Student: What is the target, and where does the binder sit on it?

Tutor: It is a LysM domain-containing protein from Cryobacterium. The binder, a nanobody, is modelled against a group of helices and their neighbouring loops. Every structure and outcome here is computed, and none has been checked by experiment.

Student: The target sequence is: MSATTEPSGFKFEPRAFSATPRQFGKSSKPLRPAAGYSESDLRFVAAQLQHRVANVVREELLDVPMTLEGFVNSLRPPPPGMTYDRLVRIQRGETLMQIADLMNWAQQFSAIRALLADEQSWMPVDRVDPPLEVTLER

The starting nanobody is: EVQLVESGGGLVQTGDSLRLSCAASGSAFSDNYGAWFRQAPGKQRELVARVNTEGDTKYADFAKVRFTISRDTAKQTVYLQMSSLRPEDTAVYYCAVLDIYPFYWGQGTQVTVSS

The predicted pose of the binder on its target:
Amino acid sequence: MSATTEPSGFKFEPRAFSATPRQFGKSSKPLRPAAGYSESDLRFVAAQLQHRVANVVREELLDVPMTLEGFVNSLRPPPPGMTYDRLVRIQRGETLMQIADLMNWAQQFSAIRALLADEQSWMPVDRVDPPLEVTLER
Amino acid sequence: EVQLVESGGGLVQTGDSLRLSCAASGSAFSDNYGAWFRQAPGKQRELVARVNTEGDTKYADFAKVRFTISRDTAKQTVYLQMSSLRPEDTAVYYCAVLDIYPFYWGQGTQVTVSS
Repeated sequence: MSATTEPSGFKFEPRAFSATPRQFGKSSKPLRPAAGYSESDLRFVAAQLQHRVANVVREELLDVPMTLEGFVNSLRPPPPGMTYDRLVRIQRGETLMQIADLMNWAQQFSAIRALLADEQSWMPVDRVDPPLEVTLER
Repeated sequence: EVQLVESGGGLVQTGDSLRLSCAASGSAFSDNYGAWFRQAPGKQRELVARVNTEGDTKYADFAKVRFTISRDTAKQTVYLQMSSLRPEDTAVYYCAVLDIYPFYWGQGTQVTVSS
């Protein structure tokens, strides 16, 4: 049926949750939420992490220096799905970074591993922990 | 498309100073790193210095003491101040706009340092 237009699973543009979408992945400063979203919205939290990862990747590549296309061309062979066009969209926050993309960057750059270990850079302070109460009913 | 125009090269003597300028079209340096590279005959192009959008700089070892990169965002211009020039600094100097997408290059300006 052509009427089924909803994507399977959860999808969004990370940059749409930023007050400054054009700066996605291009600044060491944290994102500010776009109007109507809180810092605790899980989509914004995900966008914040991707923004920080994208910025670190950008800085690491520029310090070589290397373009993103140069990086992709250095892979022999490149993993399936690791194409220049797809990685550009991820860096710009036009599509979600998948966990495998994150693992690739973490293997390439210790700065990514350090970022992941520094939860304050992407975990909001007002996040509600799971309830401590245990359901014991029958 | 980004257009880059270098100027300020020329023939100078050992010990002289020289200031290179690079003007970019549009707002290229507002969102991207500015850089200078150089290429001597028979050698690979090498980074001299770069400046990011926040003004942080990085230099090649040979340039750290004698060269200074700076930017003027209002003029969309990046500069390379070169001091205490030596014959081994003889090269074509290229301005660049750096992003991880394609780098954009100027046509180059010749710097020749005579003994």

Numbering each chain sequentially, without an antibody scheme, how do they meet?

Tutor: In the binder's CDR3 loop, Asp99 forms salt bridges with target Lys26 and Arg58, while Leu98, Ile100, Tyr101 and Phe103 cover a surface including Leu62, Leu68 and Val88. Binder Arg50 and Lys58 in CDR2 pair with target Asp63, and Tyr33 in CDR1 rests against target Arg58 and Leu62.

Student: What does Tyr33→Trp/Tyr101→Leu do to the binder?

Tutor: It is predicted to be neutral, so the starting sequence remains the working design. The larger Trp33 keeps tyrosine's contacts, reaches target Glu59 and hydrogen-bonds to the Lys26 backbone. Leu101 still meets target Val88 and Arg92 and adds Tyr84. Losses elsewhere, including binder Arg50's salt bridge, may cancel these gains.

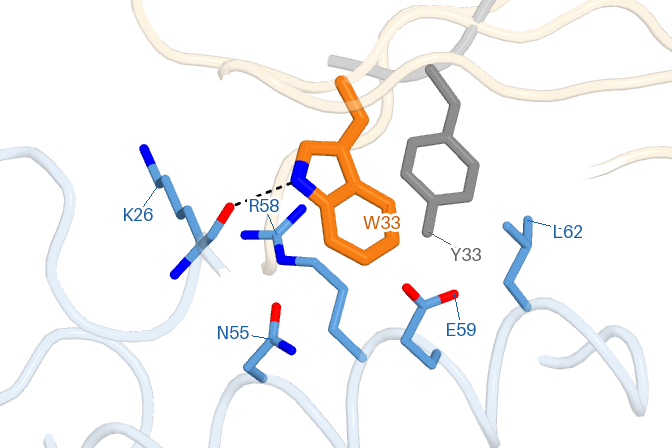
Tyr33→Trp is shown with the old side chain gray, the new one orange, and target Lys26, Asn55, Arg58, Glu59 and Leu62 blue. Only one of the repeated predictions is pictured each time, with dashes for its possible hydrogen bonds; the description keeps to bonds found in a majority of the models.

Student: And Ile100→Asp?

Tutor: Predicted affinity is about unchanged, and the mutation is not kept. Ile100 lies against target Arg58, Leu61, Leu62, Leu68 and Gln91, whereas aspartate only grazes Lys26 and Arg92. New hydrogen bonds from binder Asn32 and Tyr33 to target Lys26 and Asn55 may compensate.

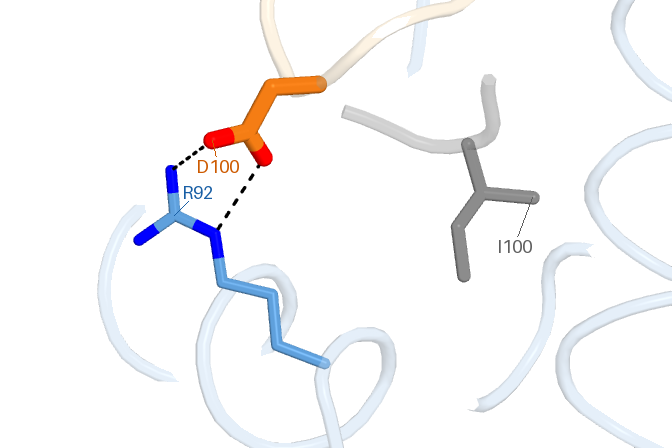
Ile100→Asp appears near target Arg92, with the old binder laid onto the new pose.

Student: What about Asp99→Trp?

Tutor: It is predicted to be strongly deleterious and is dropped. A bulky, uncharged ring cannot replace the salt bridges to target Lys26 and Arg58. That is a plausible cause, but the mutant cannot be placed reliably, so its contacts are unknown.

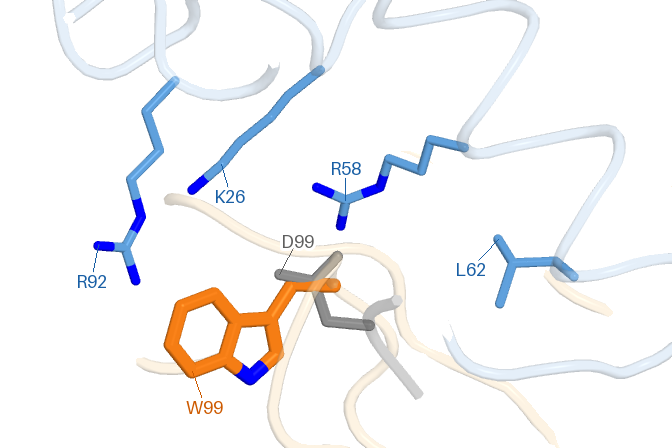
Asp99→Trp is shown with target Lys26, Arg58, Leu62 and Arg92.

Student: How does Glu54→Asp/Tyr101→Ser fare?

Tutor: It outperforms the start in silico and becomes the working design. Glu54 only skims the target's Ser27–Lys29 loop, while the shorter Asp54 hydrogen-bonds to Ser27 and Ser28 and rests against Lys29. Ser101 gives up the ring but stays against target Val88 and hydrogen-bonds to Tyr84 and, through its backbone, Arg92. Either mutation could be responsible.

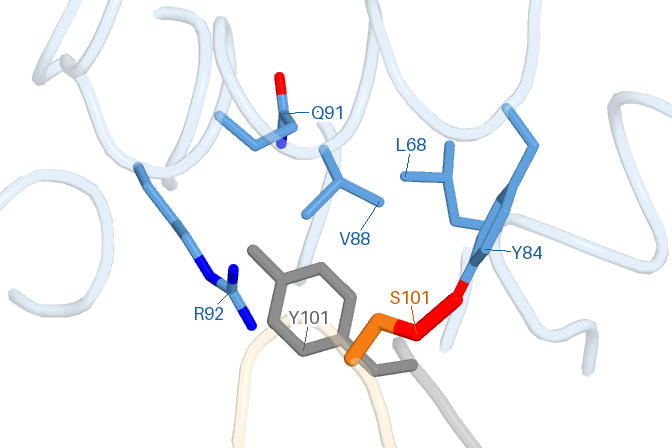
Tyr101→Ser is shown among target Leu68, Tyr84, Val88, Gln91 and Arg92.

Student: What does Ile100→Asp do in this background?

Tutor: Here it is predicted to improve binding, and it is carried forward. Isoleucine, now beside target Lys26, Gln91 and Arg92, gives way to an aspartate that forms a salt bridge with Arg58 and contacts Val88 and Gln91. An acid suits these basic surroundings. Since the same mutation is neutral in the starting design, the changes at 54 and 101 probably help position it.

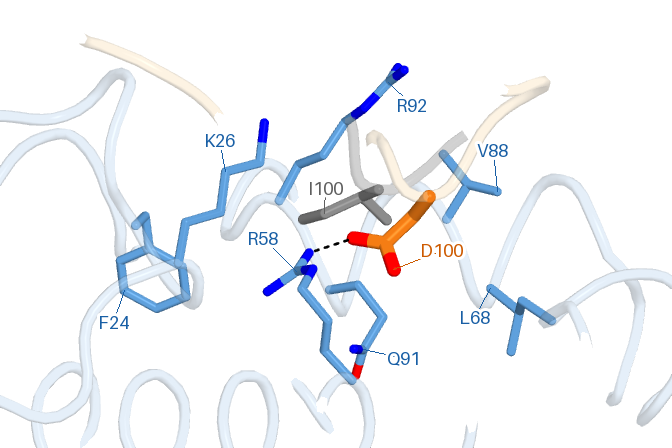
Ile100→Asp is shown with target residues including Lys26, Arg58, Val88, Gln91 and Arg92.

Student: What happens with Gly34→Ala/Ser101→Phe?

Tutor: Predicted affinity decreases sharply, so the working design stands. Position 34 has no stable target contact in either form. Phe101 trades serine's hydrogen bond to target Arg92 for contact with Leu68, Tyr84 and Val88. Meanwhile binder Tyr33 leaves target Arg58 and binder Thr53 leaves target Lys26, suggesting that the pair disturbs the other loops.

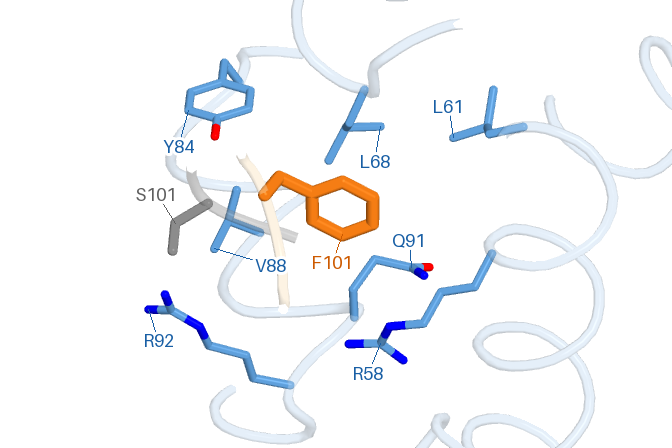
Ser101→Phe is shown with target residues including Leu68, Tyr84, Val88 and Arg92.

Student: And Asp56→Ser/Phe103→Ile?

Tutor: This mutant underperforms badly in silico and is set aside. Ile103 sits against target Leu62 and Pro65, where phenylalanine only brushes Leu62, but Ser56 loses aspartate's hydrogen bond to target Ser28. Binder Asp31 also loses a salt bridge to target Arg22. The polar losses may dominate, though the two mutations are not separated.

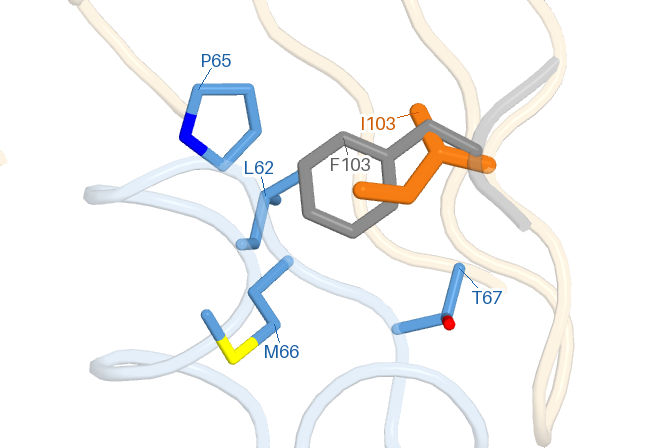
Phe103→Ile appears beside target Leu62, Pro65, Met66 and Thr67, with the old binder laid onto the new pose.

Student: What comes of Tyr33→Leu/Asp54→Ser/Ser101→Asn?

Tutor: It is predicted to impair binding severely and is discarded. Tyr33 contacts target Lys26, Arg58, Glu59 and Leu62 and hydrogen-bonds to Asn55 and Glu59. Leucine, lacking both ring and hydroxyl, keeps only Leu62. Ser54 retains much of its hold on the target loop, and Asn101 bonds to target Tyr84 instead of Arg92. Position 33 is thus the likeliest cause, but it is not isolated.

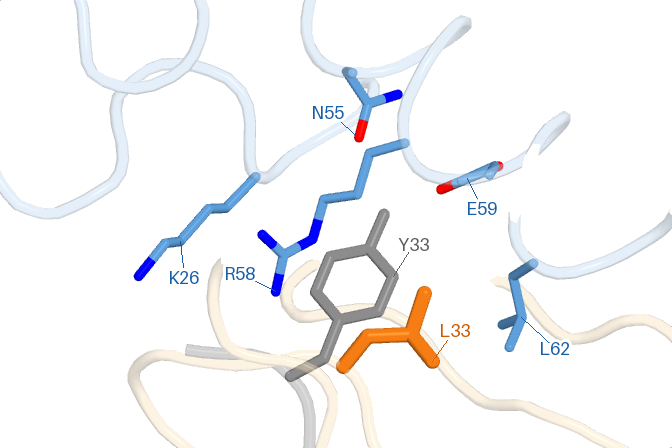
Tyr33→Leu is shown with target Lys26, Asn55, Arg58, Glu59 and Leu62.

Student: How about Asp31→Leu/Thr53→His/Asp100→Ser?

Tutor: There is a large decrease in predicted affinity, so none is kept. Removing the acids removes salt bridges to target Arg22 and Arg58, and neither replacement finds a steady partner. His53 loses threonine's hydrogen bond to the target's Lys26 backbone. The whole binder shifts, perhaps because several anchors go at once.

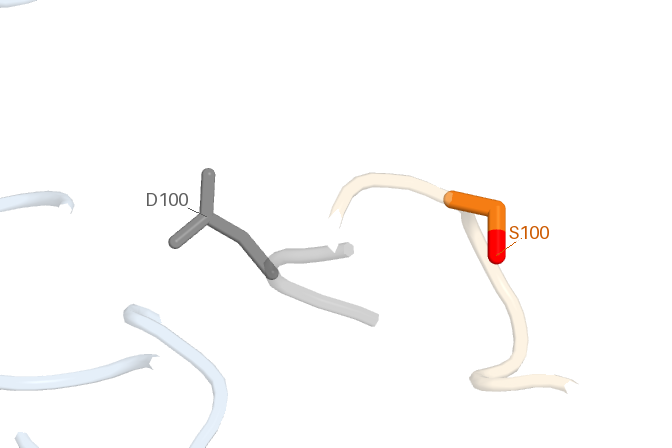
Asp100→Ser is shown with the old binder laid onto the new pose and no target residue close enough to draw.

Student: What does Ser30→Asp/Asp31→His do?

Tutor: It is predicted to be deleterious and is left behind. Position 30 loses its backbone hydrogen bond to target Gln23. His31 still touches target Arg22 but lacks the negative charge for a salt bridge, and an acid placed one position earlier apparently cannot stand in.

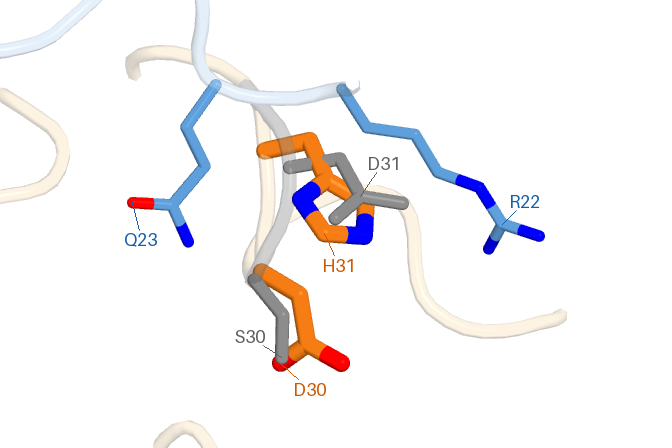
Ser30→Asp and Asp31→His are shown with target Arg22 and Gln23.

Student: And Ser30→His/Asp31→Leu/Leu98→Val?

Tutor: In silico it underperforms by a wide margin, leaving the working design unchanged. Positions 30 and 31 let go of target Gln23 and Arg22, and the shorter Val98 scarcely reaches target Leu62, which leucine rests against. Binder Asn32 and Thr53 also lose contacts with target Lys26, so the damage looks widely spread.

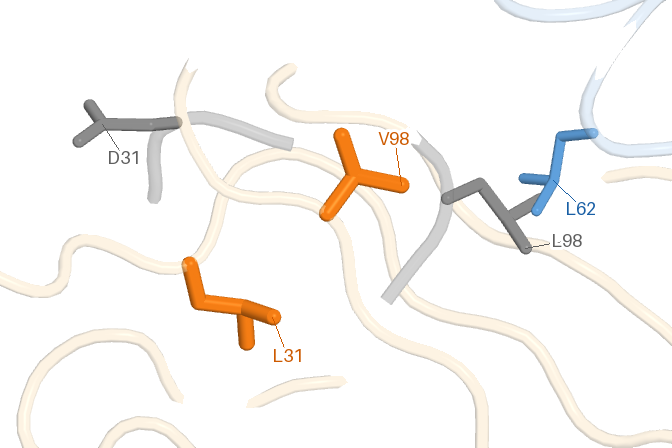
Asp31→Leu and Leu98→Val appear with target Leu62, the old binder laid onto the new pose.

Student: What about Gly34→Ala/Ser101→Phe/Phe103→Ile?

Tutor: It is predicted to be beneficial and becomes the working design. Phe101 replaces serine's hydrogen bond with a ring lying against target Leu68, Val88, Gln91 and Arg92. Ile103 engages target Leu62 and Thr67, Ala34 still has no stable partner, and binder Asp31 loses its salt bridge.

Only Phe103→Ile separates this mutant from the much poorer Gly34→Ala/Ser101→Phe, so it makes the difference in this setting, although it fares badly alongside Asp56→Ser. Perhaps a smaller residue at 103 lets the loop accommodate Phe101.

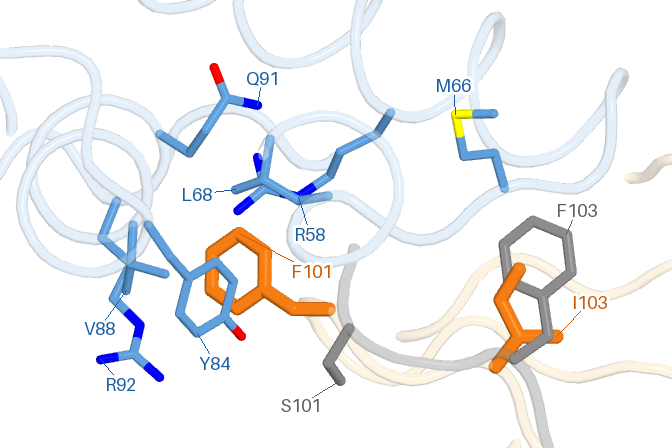
Ser101→Phe and Phe103→Ile appear with target residues including Leu68, Val88, Gln91 and Arg92, the old binder laid onto the new pose.

Student: How does Leu98→Ser/Pro102→Ala compare?

Tutor: Predicted affinity decreases, and neither mutation is adopted. Leu98 touches target Arg58 and Leu62, while the small, polar serine keeps only Leu62. Position 102 just grazes target Thr67 either way. Reduced nonpolar contact or a looser loop without proline could account for it.

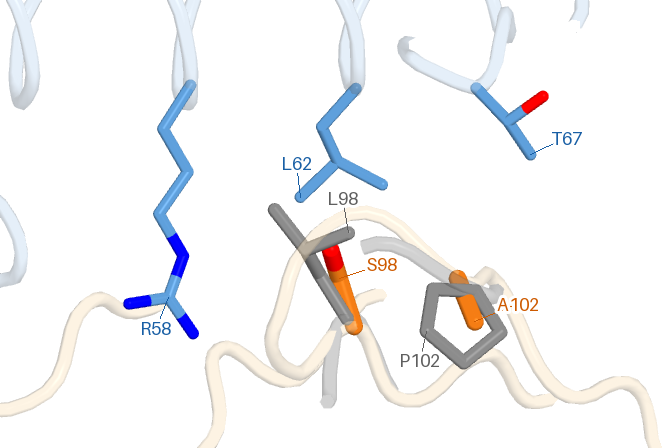
Leu98→Ser and Pro102→Ala are shown with target Arg58, Leu62 and Thr67.

Student: And Asp54→Glu/Asp56→Ser/Asp100→Val?

Tutor: This combination is predicted to be highly deleterious and is dropped. In the working design, Asp100 pairs with both target Arg58 and Arg92, which uncharged valine cannot do. Glu54 keeps target Ser27 and Lys29, but positions 54 and 56 both lose their hydrogen bonds to Ser28. Both sets of losses may contribute.

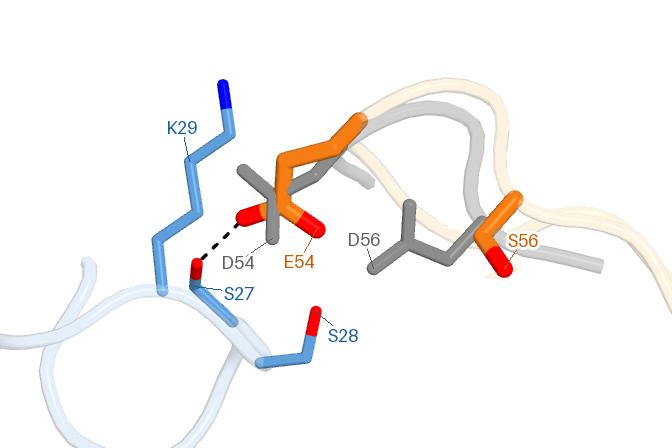
Asp54→Glu and Asp56→Ser are shown with target Ser27, Ser28 and Lys29.

Student: What happens with Asp31→Gly/Asp54→Glu?

Tutor: The predicted effect is neutral, so the working design stays. Asp31 by now only brushes target Gln23 and Lys26, leaving glycine little to lose. Glu54 preserves aspartate's contacts with target Ser27, Ser28 and Lys29. Either acid seems workable here, which points toward positions 56 and 100 as the previous mutant's trouble.

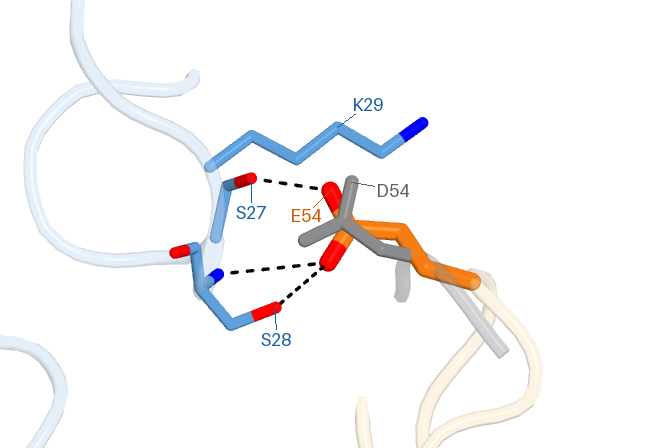
Asp54→Glu is shown beside target Ser27, Ser28 and Lys29.

Student: How does Asn32→Asp/Asp54→Thr/Pro102→Asn fare?

Tutor: It is predicted to impair binding and is not retained. Asp32 gains a salt bridge to target Arg58 where asparagine has no steady contact, but Thr54 loses the hydrogen bonds to target Ser27 and Ser28, touching only Lys29. Position 102 stays at the fringe of target Thr67. The weaker modelled hold on the serines may outweigh the new charge pair.

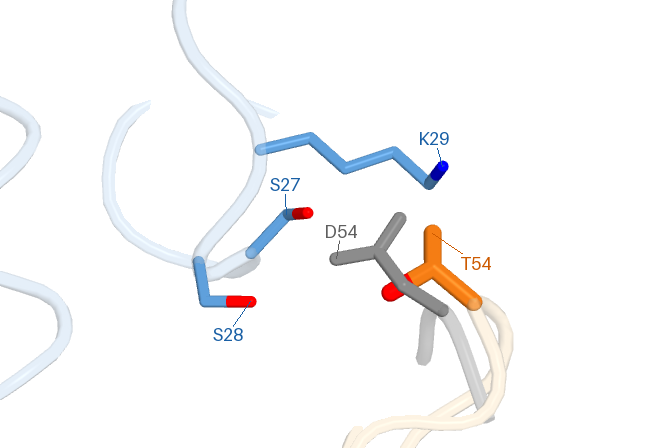
Asp54→Thr is shown beside target Ser27, Ser28 and Lys29.

Student: And Asp100→Thr/Phe101→Gly?

Tutor: It greatly underperforms in silico and is rejected. Thr100 loses the salt bridges to target Arg58 and Arg92, and Gly101 has no side chain to cover target Leu68 and Val88. Binder Ile103 also leaves target Leu62. Lost charge, lost packing and added flexibility could all play a part.

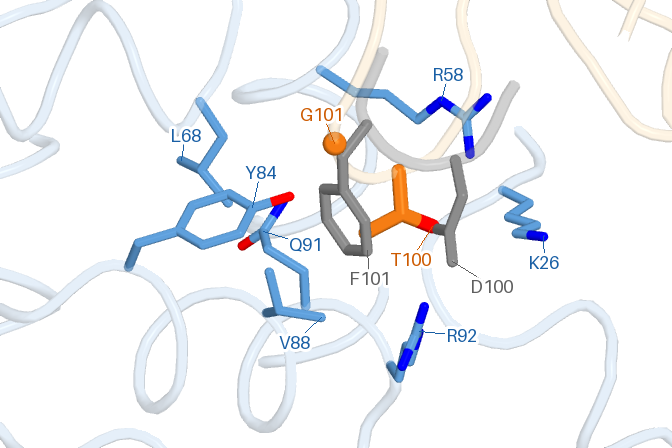
Asp100→Thr and Phe101→Gly are shown with target residues including Arg58, Leu68, Val88 and Arg92.

Student: Which design is best overall?

Tutor: The one carrying Gly34→Ala/Glu54→Asp/Ile100→Asp/Tyr101→Phe/Phe103→Ile relative to the start. It far outperforms the start in silico, and its interface is predicted with confidence.

Its sequence is: EVQLVESGGGLVQTGDSLRLSCAASGSAFSDNYAAWFRQAPGKQRELVARVNTDGDTKYADFAKVRFTISRDTAKQTVYLQMSSLRPEDTAVYYCAVLDDFPIYWGQGTQVTVSS

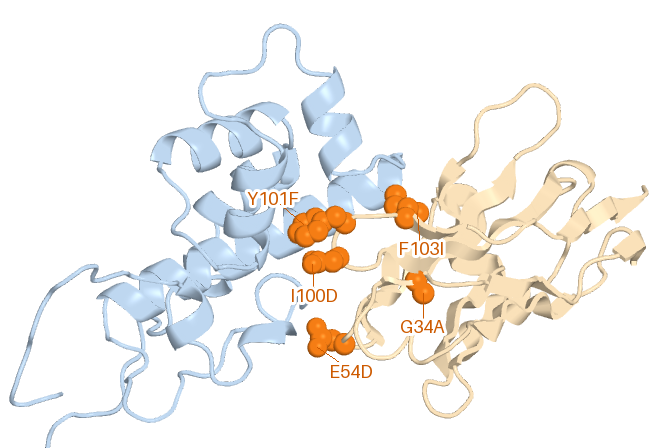
The whole final complex is shown with the target pale blue, the binder pale orange and the side chains that differ from the start as orange spheres.

Student: So what does this target want from a binder?

Tutor: In CDR3, the predictions favor aspartate at 100, pairing with target Arg58 and Arg92, amid nonpolar side chains. Leu98 and Ile103 cover target Leu62, and Phe101 covers target Leu68 and Val88, with Phe101 favored in the company of Ile103.

They also favor a large aromatic at binder position 33, against target Lys26, Arg58 and Glu59, and acids at 54 and 56 to accept hydrogen bonds from the target's serine loop. Binder Arg50 and Lys58 pair with target Asp63, and framework Phe37 and Trp105 meet target Pro65, although no mutant probes these positions.

The predictions disfavor tryptophan at 99 and combinations that remove the acids at 54, 56 or 100, or shrink Tyr33 or Leu98. Most of that evidence comes from grouped mutations, and a mutation's predicted value can change with its neighbours, so each preference is safest in the setting where it appears.